# Changing a nanobody against a DUF4160 protein

The target is a DUF4160 domain-containing protein from Pasteurellaceae.

Target sequence: MPVILRFKGYVFFFYSNEGNPLEPAHIHVRNAESEAKFWLEPDISLARNDGFNSKELKEIFVIVETHRMQFTEAWYDYFS

Starting nanobody, numbered sequentially along the chain: EVQLVESGGGLVQAGGSLRLSCVASGITISTHILAWYRQPPGNERDWVATIWRDVALYADSVKGRFTVSRDNAKNTLYLQMNSLEPEDTATYYCWDPKYGIWGQGTLVTVSS

This is the structural model for those sequences.
């Protein structure tokens, strides 16, 4: 389970075994109590939310957009 | 054509303050995520701050010292830099991640 970024108590990561067939590029994010999934392409969008409130989701969205290139490059490097 | 033009850089003593501007054309900054990056001499570009709507995020190294803001009427992004330190010396860029557009940069030199 590679961790790509830790920021503001959030951990952004991939699951090592991303399906067969491989899903479109995405990033998982968690803190102590909550987890979400965001699609990275074609645009950043929420795929699933387990426990984050709207303020947290807005903040996470901005983090994912800020680091979009880092996350996308890491995805293709890891799952190529 | 989308363009981002930074200004306001210069030489400042440690502990001083400086405000950078990034004037955008070809986009409306109120609807975009916009960010400041900096490139210290001989190093890669580092993220500094991002703003979208009412959300502002900062790198740990600048939190509490720098403030990102914008003036929608002037289509301008700002970076207020306070309590400057020599390690803040860098070329500062504004960045629109949606279009992958960088400005040309403005040099900030912080002397000890």
């Amino acid at each position: 389970m590679p961790v790509i970024l830790r920021f503001k108590g959030y951990v952004f990561f991939f699951y090592s075994n991303e399906g067969n067939p491989l899903e479109p590029a995405h990033i998982h994010v968690r803190n102590a109590e909550s987890e979400a999934k965001f699609w990275l392409e074609p645009d950043i969008s929420l795929a699933r939310n387990d426990g984050f409130n709207s303020k947290e989701l807005k903040e996470i969205f901005v983090i994912v957009e800020t680091h979009r290139m880092q996350f996308t490059e890491a995805w293709y490097d890891y799952f190529s | 054509e989308v363009q981002l033009v930074e200004s306001g850089g210069g030489l400042v003593q440690a502990g001083g303050s400086l405000r950078l501007s990034c004037v955008a054309s070809g986009i409306t900054i109120s609807t975009h995520i916009l960010a400041w990056y900096r490139q210290p001499p001989g190093n890669e570009r580092d993220w500094v701050a991002t703003i979208w709507r009412d959300v502002a995020l900062y790198a740990d190294s600048v939190k509490g010292r720098f403030t990102v803001s914008r003036d929608n009427a002037k289509n301008t992004l700002y970076l207020q830099m306070n309590s400057l330190e020599p390690e803040d010396t860098a070329t500062y860029y504004c960045w629109d991640p949606k279009y992958g557009i960088w400005g040309q940069g403005t040099l900030v030199t912080v002397s000890s």

All structures and binding effects here, however plausible, are computed predictions rather than measurements.

## Trial 1: T to W at position 50, Y to R at position 58

In the binder's CDR2 loop, T50 rests against target V62 and hydrogen-bonds to T66, while Y58 only grazes target F7. With W and R in their places, the predicted grip loosens sharply. The variant has no reliable placement on the target. Tryptophan may be too large for the threonine's space, though the arginine could also contribute.

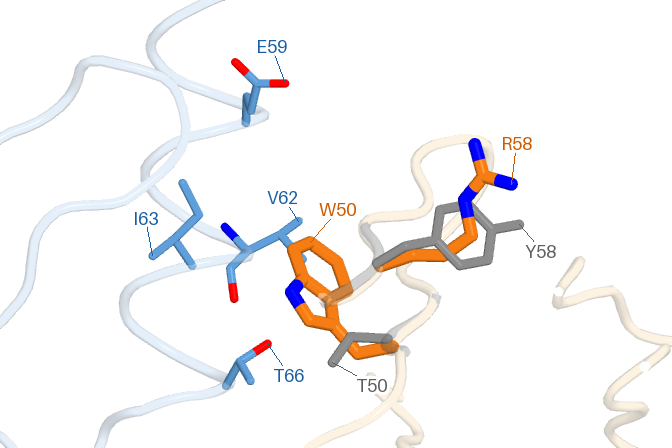
T to W at position 50 and Y to R at position 58, overlaid on the earlier pose near target V62 and T66, with old side chains gray, new ones orange and target residues blue. Throughout, dashed lines are the polar contacts of just the one model drawn; a bond that most other predictions lack is treated as absent in the text.

## Trial 2: T to F at position 50, W to F at position 52, V to F at position 55

Binder T50, W52 and V55 all touch target V62; W52 also meets K58 and F61, and V55 meets K58. The binder carrying three phenylalanines is predicted to fall far short of the baseline, the best design so far. Its pose is uncertain. F50 cannot hydrogen-bond to target T66, and the rings may crowd one helix.

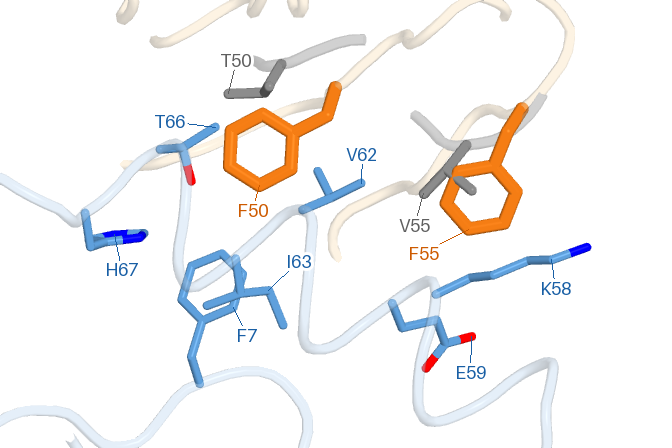
T to F at position 50 and V to F at position 55, near target K58, V62 and T66.

## Trial 3: D to G at position 54, L to N at position 57

Binder D54 forms a salt bridge with target K58, and L57 lies against target F7, K8, V62 and I63. Think of this pair as a major downgrade to predicted binding. No dependable pose emerges. Removing the charge could matter, as could putting a polar amide against a largely hydrophobic patch.

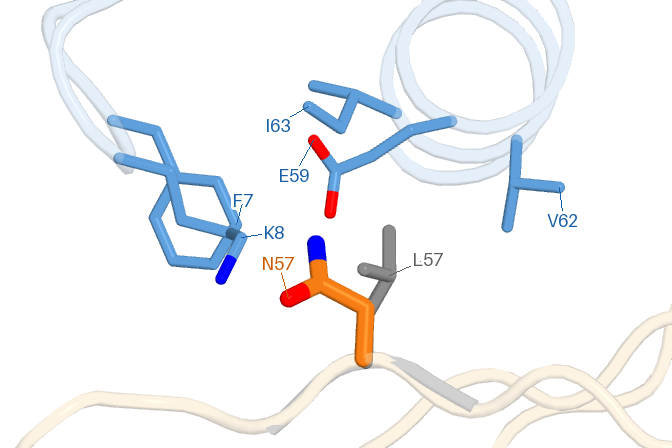
L to N at position 57, overlaid on the earlier pose near target F7, V62 and I63.

## Trial 4: L to I at position 57

Binder L57, touching target F7, K8, V62 and I63, becomes its isomer. Per the model, this probably boosts affinity, and the variant becomes the baseline.

I57 keeps F7, V62 and I63 but leaves K8, and binder K63 no longer sits close to that like-charged lysine. Isoleucine branches nearer the backbone, which may fit the patch better; reduced repulsion may also help.

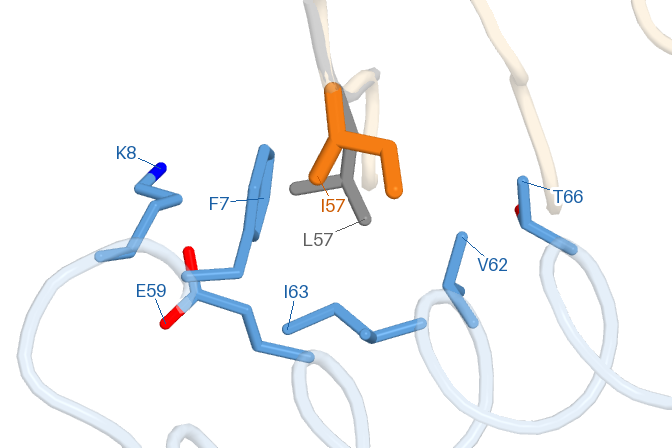
L to I at position 57, near target F7, K8, V62 and I63.

## Trial 5: I to Y at position 33, I to F at position 57

Binder I33, in CDR1, contacts target F61 and E65, while I57 covers target F7, V62 and I63. With both made aromatic, the computed grip weakens greatly. The model cannot settle on a pose. One or both rings may be too bulky for sites that accommodate isoleucine.

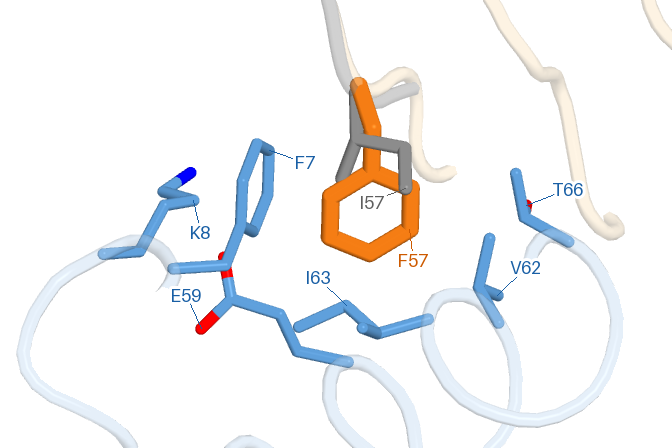
I to F at position 57, overlaid on the earlier pose near target F7, V62 and I63.

## Trial 6: I to L at position 33, W to A at position 95

Binder I33 touches target F61 and E65. W95, in CDR3, meets target M69 in the starting design but has no steady partner in this baseline. The binder carrying L33 and A95 outperforms the baseline in predicted binding, and both changes carry forward.

L33 retains E65 and trades F61 for V62, while A95 makes no lasting contact. Leucine may sit better on the helix, but an indirect benefit from removing tryptophan is also possible.

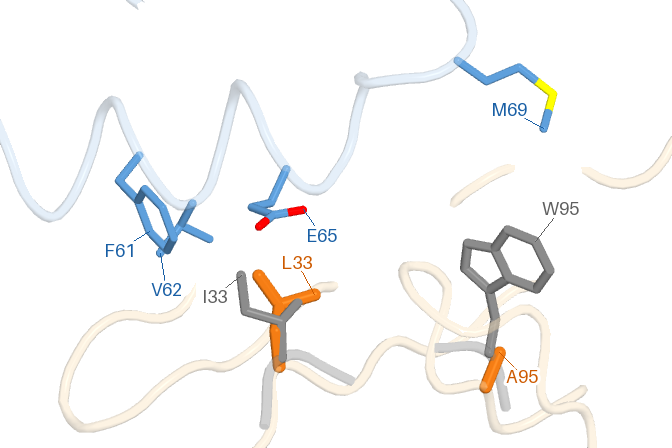
I to L at position 33 and W to A at position 95, near target F61, V62, E65 and M69.

## Trial 7: I to V at position 57, K to R at position 98

Binder I57 spans target F7, V62 and I63, and K98, in CDR3, forms a salt bridge with target D43. These substitutions amount to a downgrade in modelled binding, so the baseline stays.

V57 reaches only V62, R98 pairs with target E65 instead of D43, and binder L33 loses V62. The thinner hydrophobic coverage is a plausible cause, although the relocated salt bridge may share responsibility.

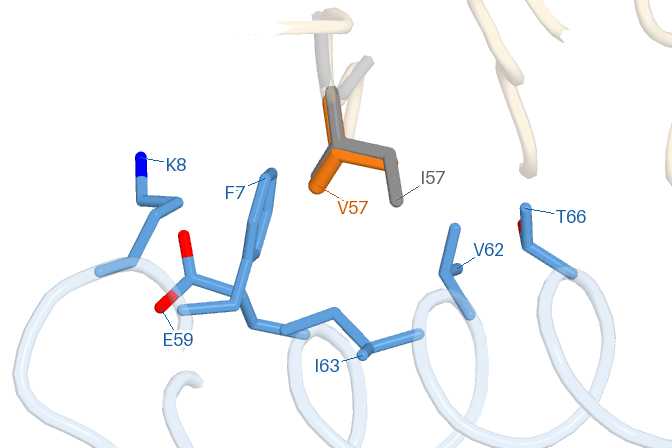
I to V at position 57, near target F7, V62 and I63.

## Trial 8: V to D at position 55, I to K at position 57, Y to S at position 58

Binder V55 leans on target K58 and V62, I57 on target F7, V62 and I63, and Y58 just brushes F7. Per the model, the three changes probably lower affinity a great deal. No convincing complex forms. Charged groups are costly to strip of water, which may make D55 and K57 poor neighbours for target V62.

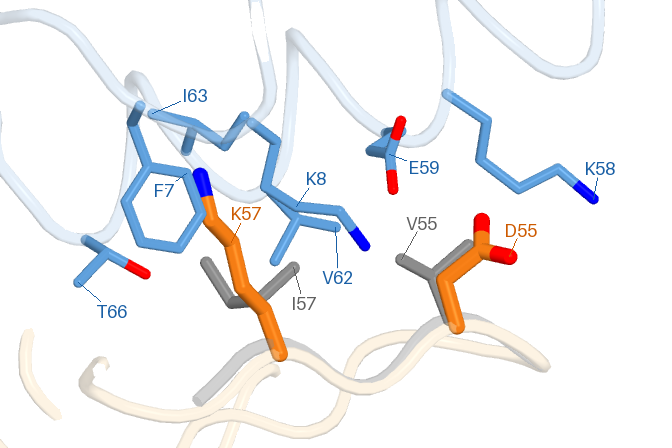
V to D at position 55 and I to K at position 57, overlaid on the earlier pose near target F7, K58, V62 and I63.

## Trial 9: L to N at position 33, D to N at position 54

Binder L33 touches target V62 and E65, and D54 pairs with target K58. With asparagine at both positions, the predicted grip slackens drastically. The pose is unresolved. The changes remove a hydrophobic side chain and a charge together, and either loss could be responsible.

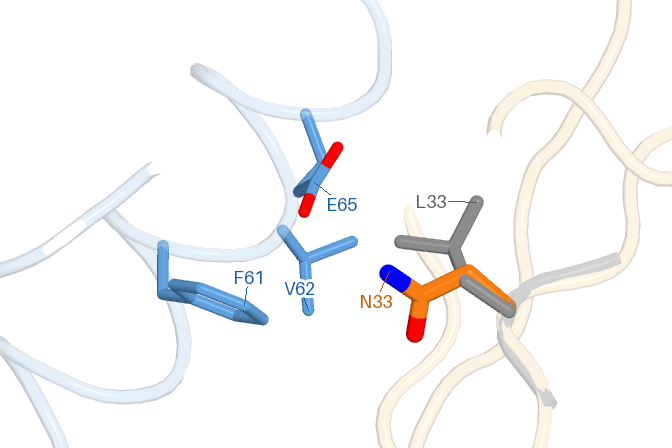
L to N at position 33, overlaid on the earlier pose near target F61, V62 and E65.

## Trial 10: V to T at position 55, I to L at position 57

Binder V55 contacts target K58 and V62, and I57 contacts target F7, V62 and I63. The binder carrying T55 and the original L57 underperforms the baseline in computed binding.

T55 loses K58 and L57 misses F7. Binder Y37 gains a hydrogen bond to the backbone of target T66, and K98 now touches target E65, but these apparently do not compensate. The result agrees with trial 4, though threonine's polarity may add a cost.

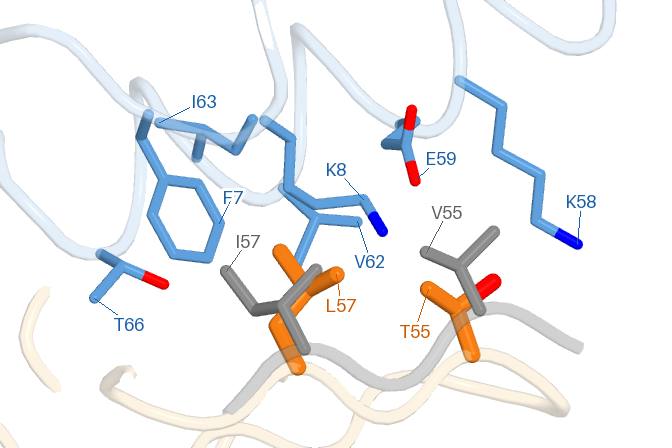
V to T at position 55 and I to L at position 57, near target F7, K58, V62 and I63.

## Trial 11: V to L at position 55, K to Y at position 98

Binder V55 sits against target K58 and V62, while K98 pairs with target D43. Consider this combination a steep downgrade to predicted binding.

L55 keeps K58 but loses V62. Y98 hydrogen-bonds to D43 and lies against it and target R68, and binder Y37 again bonds to the T66 backbone. Those new contacts may be poor substitutes for the salt bridge and the hold on V62.

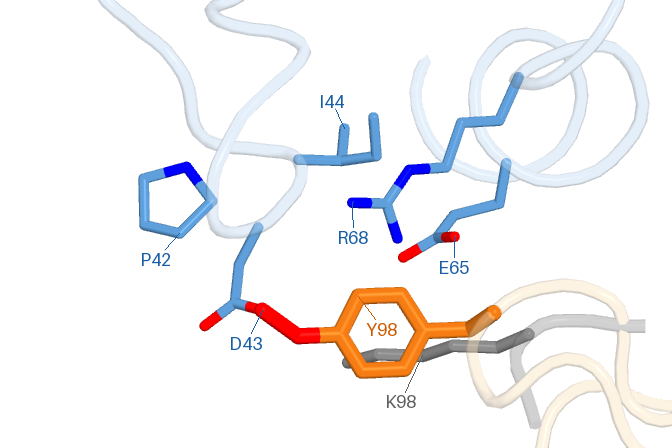
K to Y at position 98, near target D43 and R68.

## Trial 12: L to M at position 33, I to V at position 57

Binder L33 meets target V62 and E65, and I57 meets target F7, V62 and I63. The model suggests that these replacements greatly reduce affinity. It finds no trustworthy pose. Both side chains remain hydrophobic, so shape may be the issue: methionine is longer and unbranched, and valine has less reach.

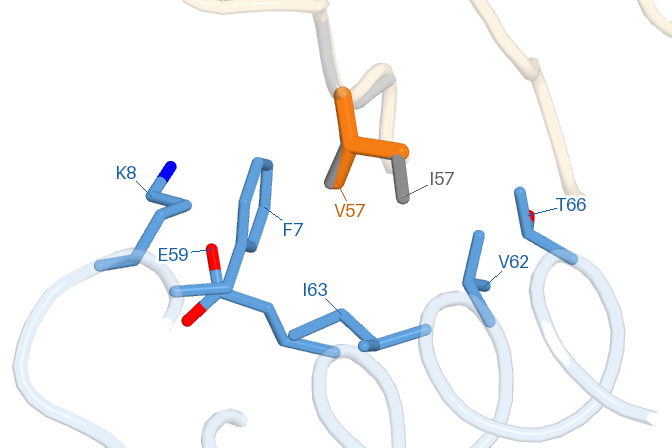
I to V at position 57, overlaid on the earlier pose near target F7, V62 and I63.

## Trial 13: L to N at position 33, D to F at position 54, Y to R at position 58

Binder L33 contacts target V62 and E65, D54 bridges to target K58, and Y58 skims target F7. The modelled grip of this variant is far looser, and its placement is unclear. As in trial 9, both the leucine and the aspartate's charge are gone, so their effects remain entangled.

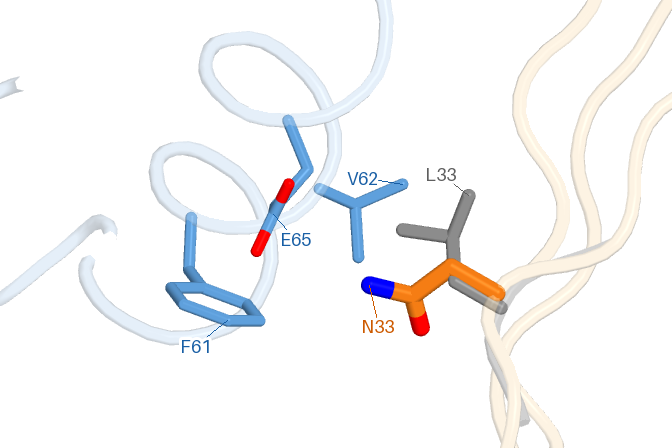
L to N at position 33, overlaid on the earlier pose near target V62 and E65.

## Trial 14: L to F at position 33, T to W at position 50

Binder L33 and T50 share target V62, with L33 also touching E65 and T50 hydrogen-bonding to T66. The binder carrying F33 and W50 is expected to bind far less well than the baseline. It has no credible pose. Crowding around V62 is a reasonable guess, and W50 is common to this trial and trial 1.

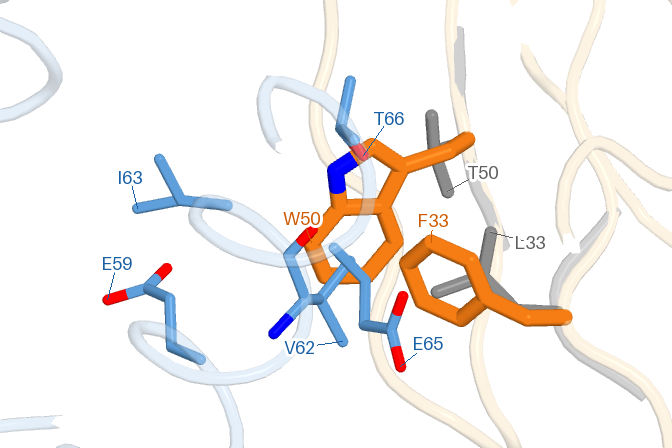
L to F at position 33 and T to W at position 50, overlaid on the earlier pose near target V62, E65 and T66.

## Trial 15: V to I at position 55, Y to I at position 58, P to A at position 97

Binder V55 touches target K58 and V62, Y58 grazes target F7, and P97, in CDR3, has no steady partner. Think of this set as an upgrade to predicted binding; all three changes enter the baseline.

I55 keeps both contacts and adds target E59, while binder D60, in the framework, now meets F7. I58 still only grazes F7, and A97 makes no stable contact. Isoleucine's extra carbon may cover more of the helix, but no variant separates it from the other changes.

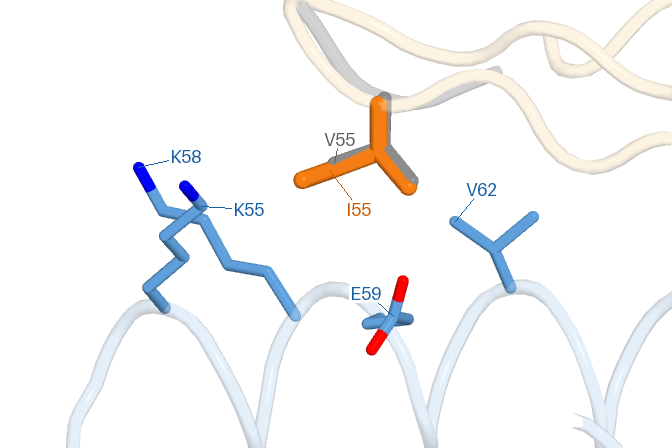
V to I at position 55, near target K58, E59 and V62.

## Trial 16: L to M at position 33

Binder L33 lies against target V62 and E65. Per the model, methionine here probably cuts affinity severely, and the baseline stands. No secure pose is found. This isolates one change from trial 12 and suggests that hydrophobicity alone is insufficient: the site seems to prefer a compact, branched side chain.

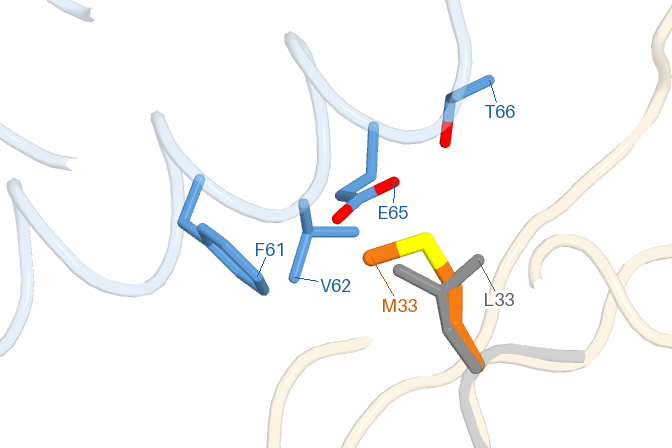
L to M at position 33, overlaid on the earlier pose near target V62 and E65.

## Trial 17: I to Q at position 55

Binder I55 contacts target K58, E59 and V62. With glutamine, the predicted grip loosens dramatically, and the pose becomes indeterminate. Although two of those neighbours are charged, their side chains have hydrocarbon stems. Together with V62, these probably suit a branched hydrophobic residue better than a flexible amide.

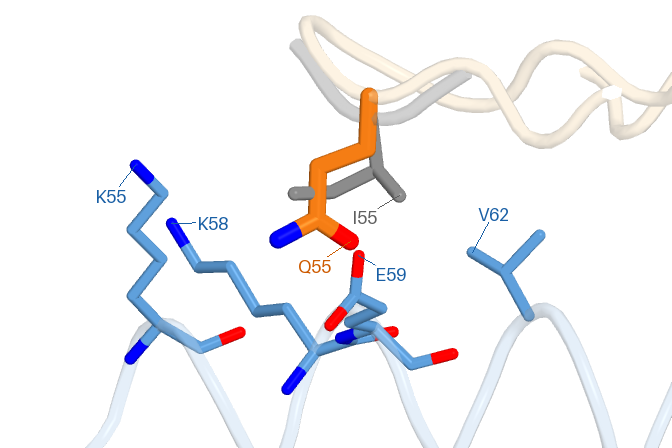
I to Q at position 55, overlaid on the earlier pose near target K58, E59 and V62.

## Trial 18: I to N at position 55, I to S at position 57

Binder I55 covers target K58, E59 and V62, and I57 covers target F7, V62 and I63. The binder carrying N55 and S57 trails the baseline badly in predicted binding. It cannot be placed with confidence, probably because two polar side chains leave the hydrophobic surface around V62 poorly covered.

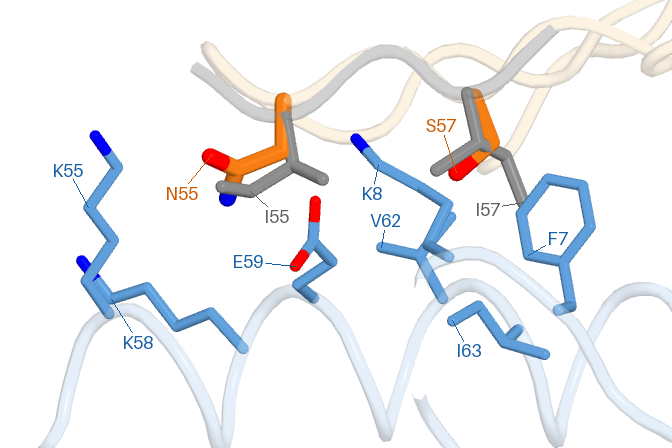
I to N at position 55 and I to S at position 57, overlaid on the earlier pose near target F7, K58, V62 and I63.

## The resulting design

The best design overall comes from trial 15 and includes the changes from trials 4 and 6. It carries L33, I55, I57, I58, A95 and A97, has a confidently modelled interface, and is predicted to bind far better than the start.

Final sequence: EVQLVESGGGLVQAGGSLRLSCVASGITISTHLLAWYRQPPGNERDWVATIWRDIAIIADSVKGRFTVSRDNAKNTLYLQMNSLEPEDTATYYCADAKYGIWGQGTLVTVSS

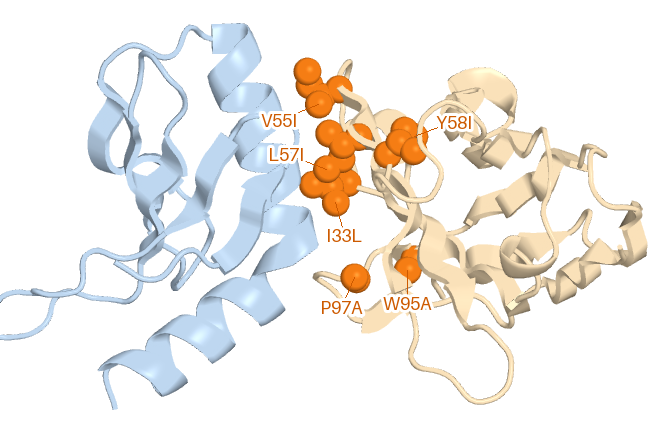
The final complex, with the target pale blue, the binder pale orange and side chains that differ from the start as orange spheres.

## What this target wants from a binder

The predictions favor close hydrophobic coverage of the helix around target V62 and of F7 on a strand. Binder L33, T50, W52, I55 and I57 converge on V62. W52 also covers target F61, and framework W47, never varied, rests against target F7, T66 and H67.

They favor branched aliphatic side chains at binder positions 33, 55 and 57: leucine at 33, and isoleucine at the other two. The gain at 57 is the only one isolated by a single change. Small, hydrogen-bonding T50 and the salt bridge from binder K98 to target D43 look worth keeping, as does D54, though each is altered only alongside other changes. Binder positions 58, 95 and 97 offer little direct contact and accept the substitutions in the final design.

The predictions argue against methionine at 33, aromatic rings at 33, 50, 55 and 57, and polar or charged groups at 33, 55 and 57. Of these, only M33 and Q55 are tested alone. An extra hydrogen bond at the edge of the interface does not appear to repay lost coverage of its hydrophobic centre.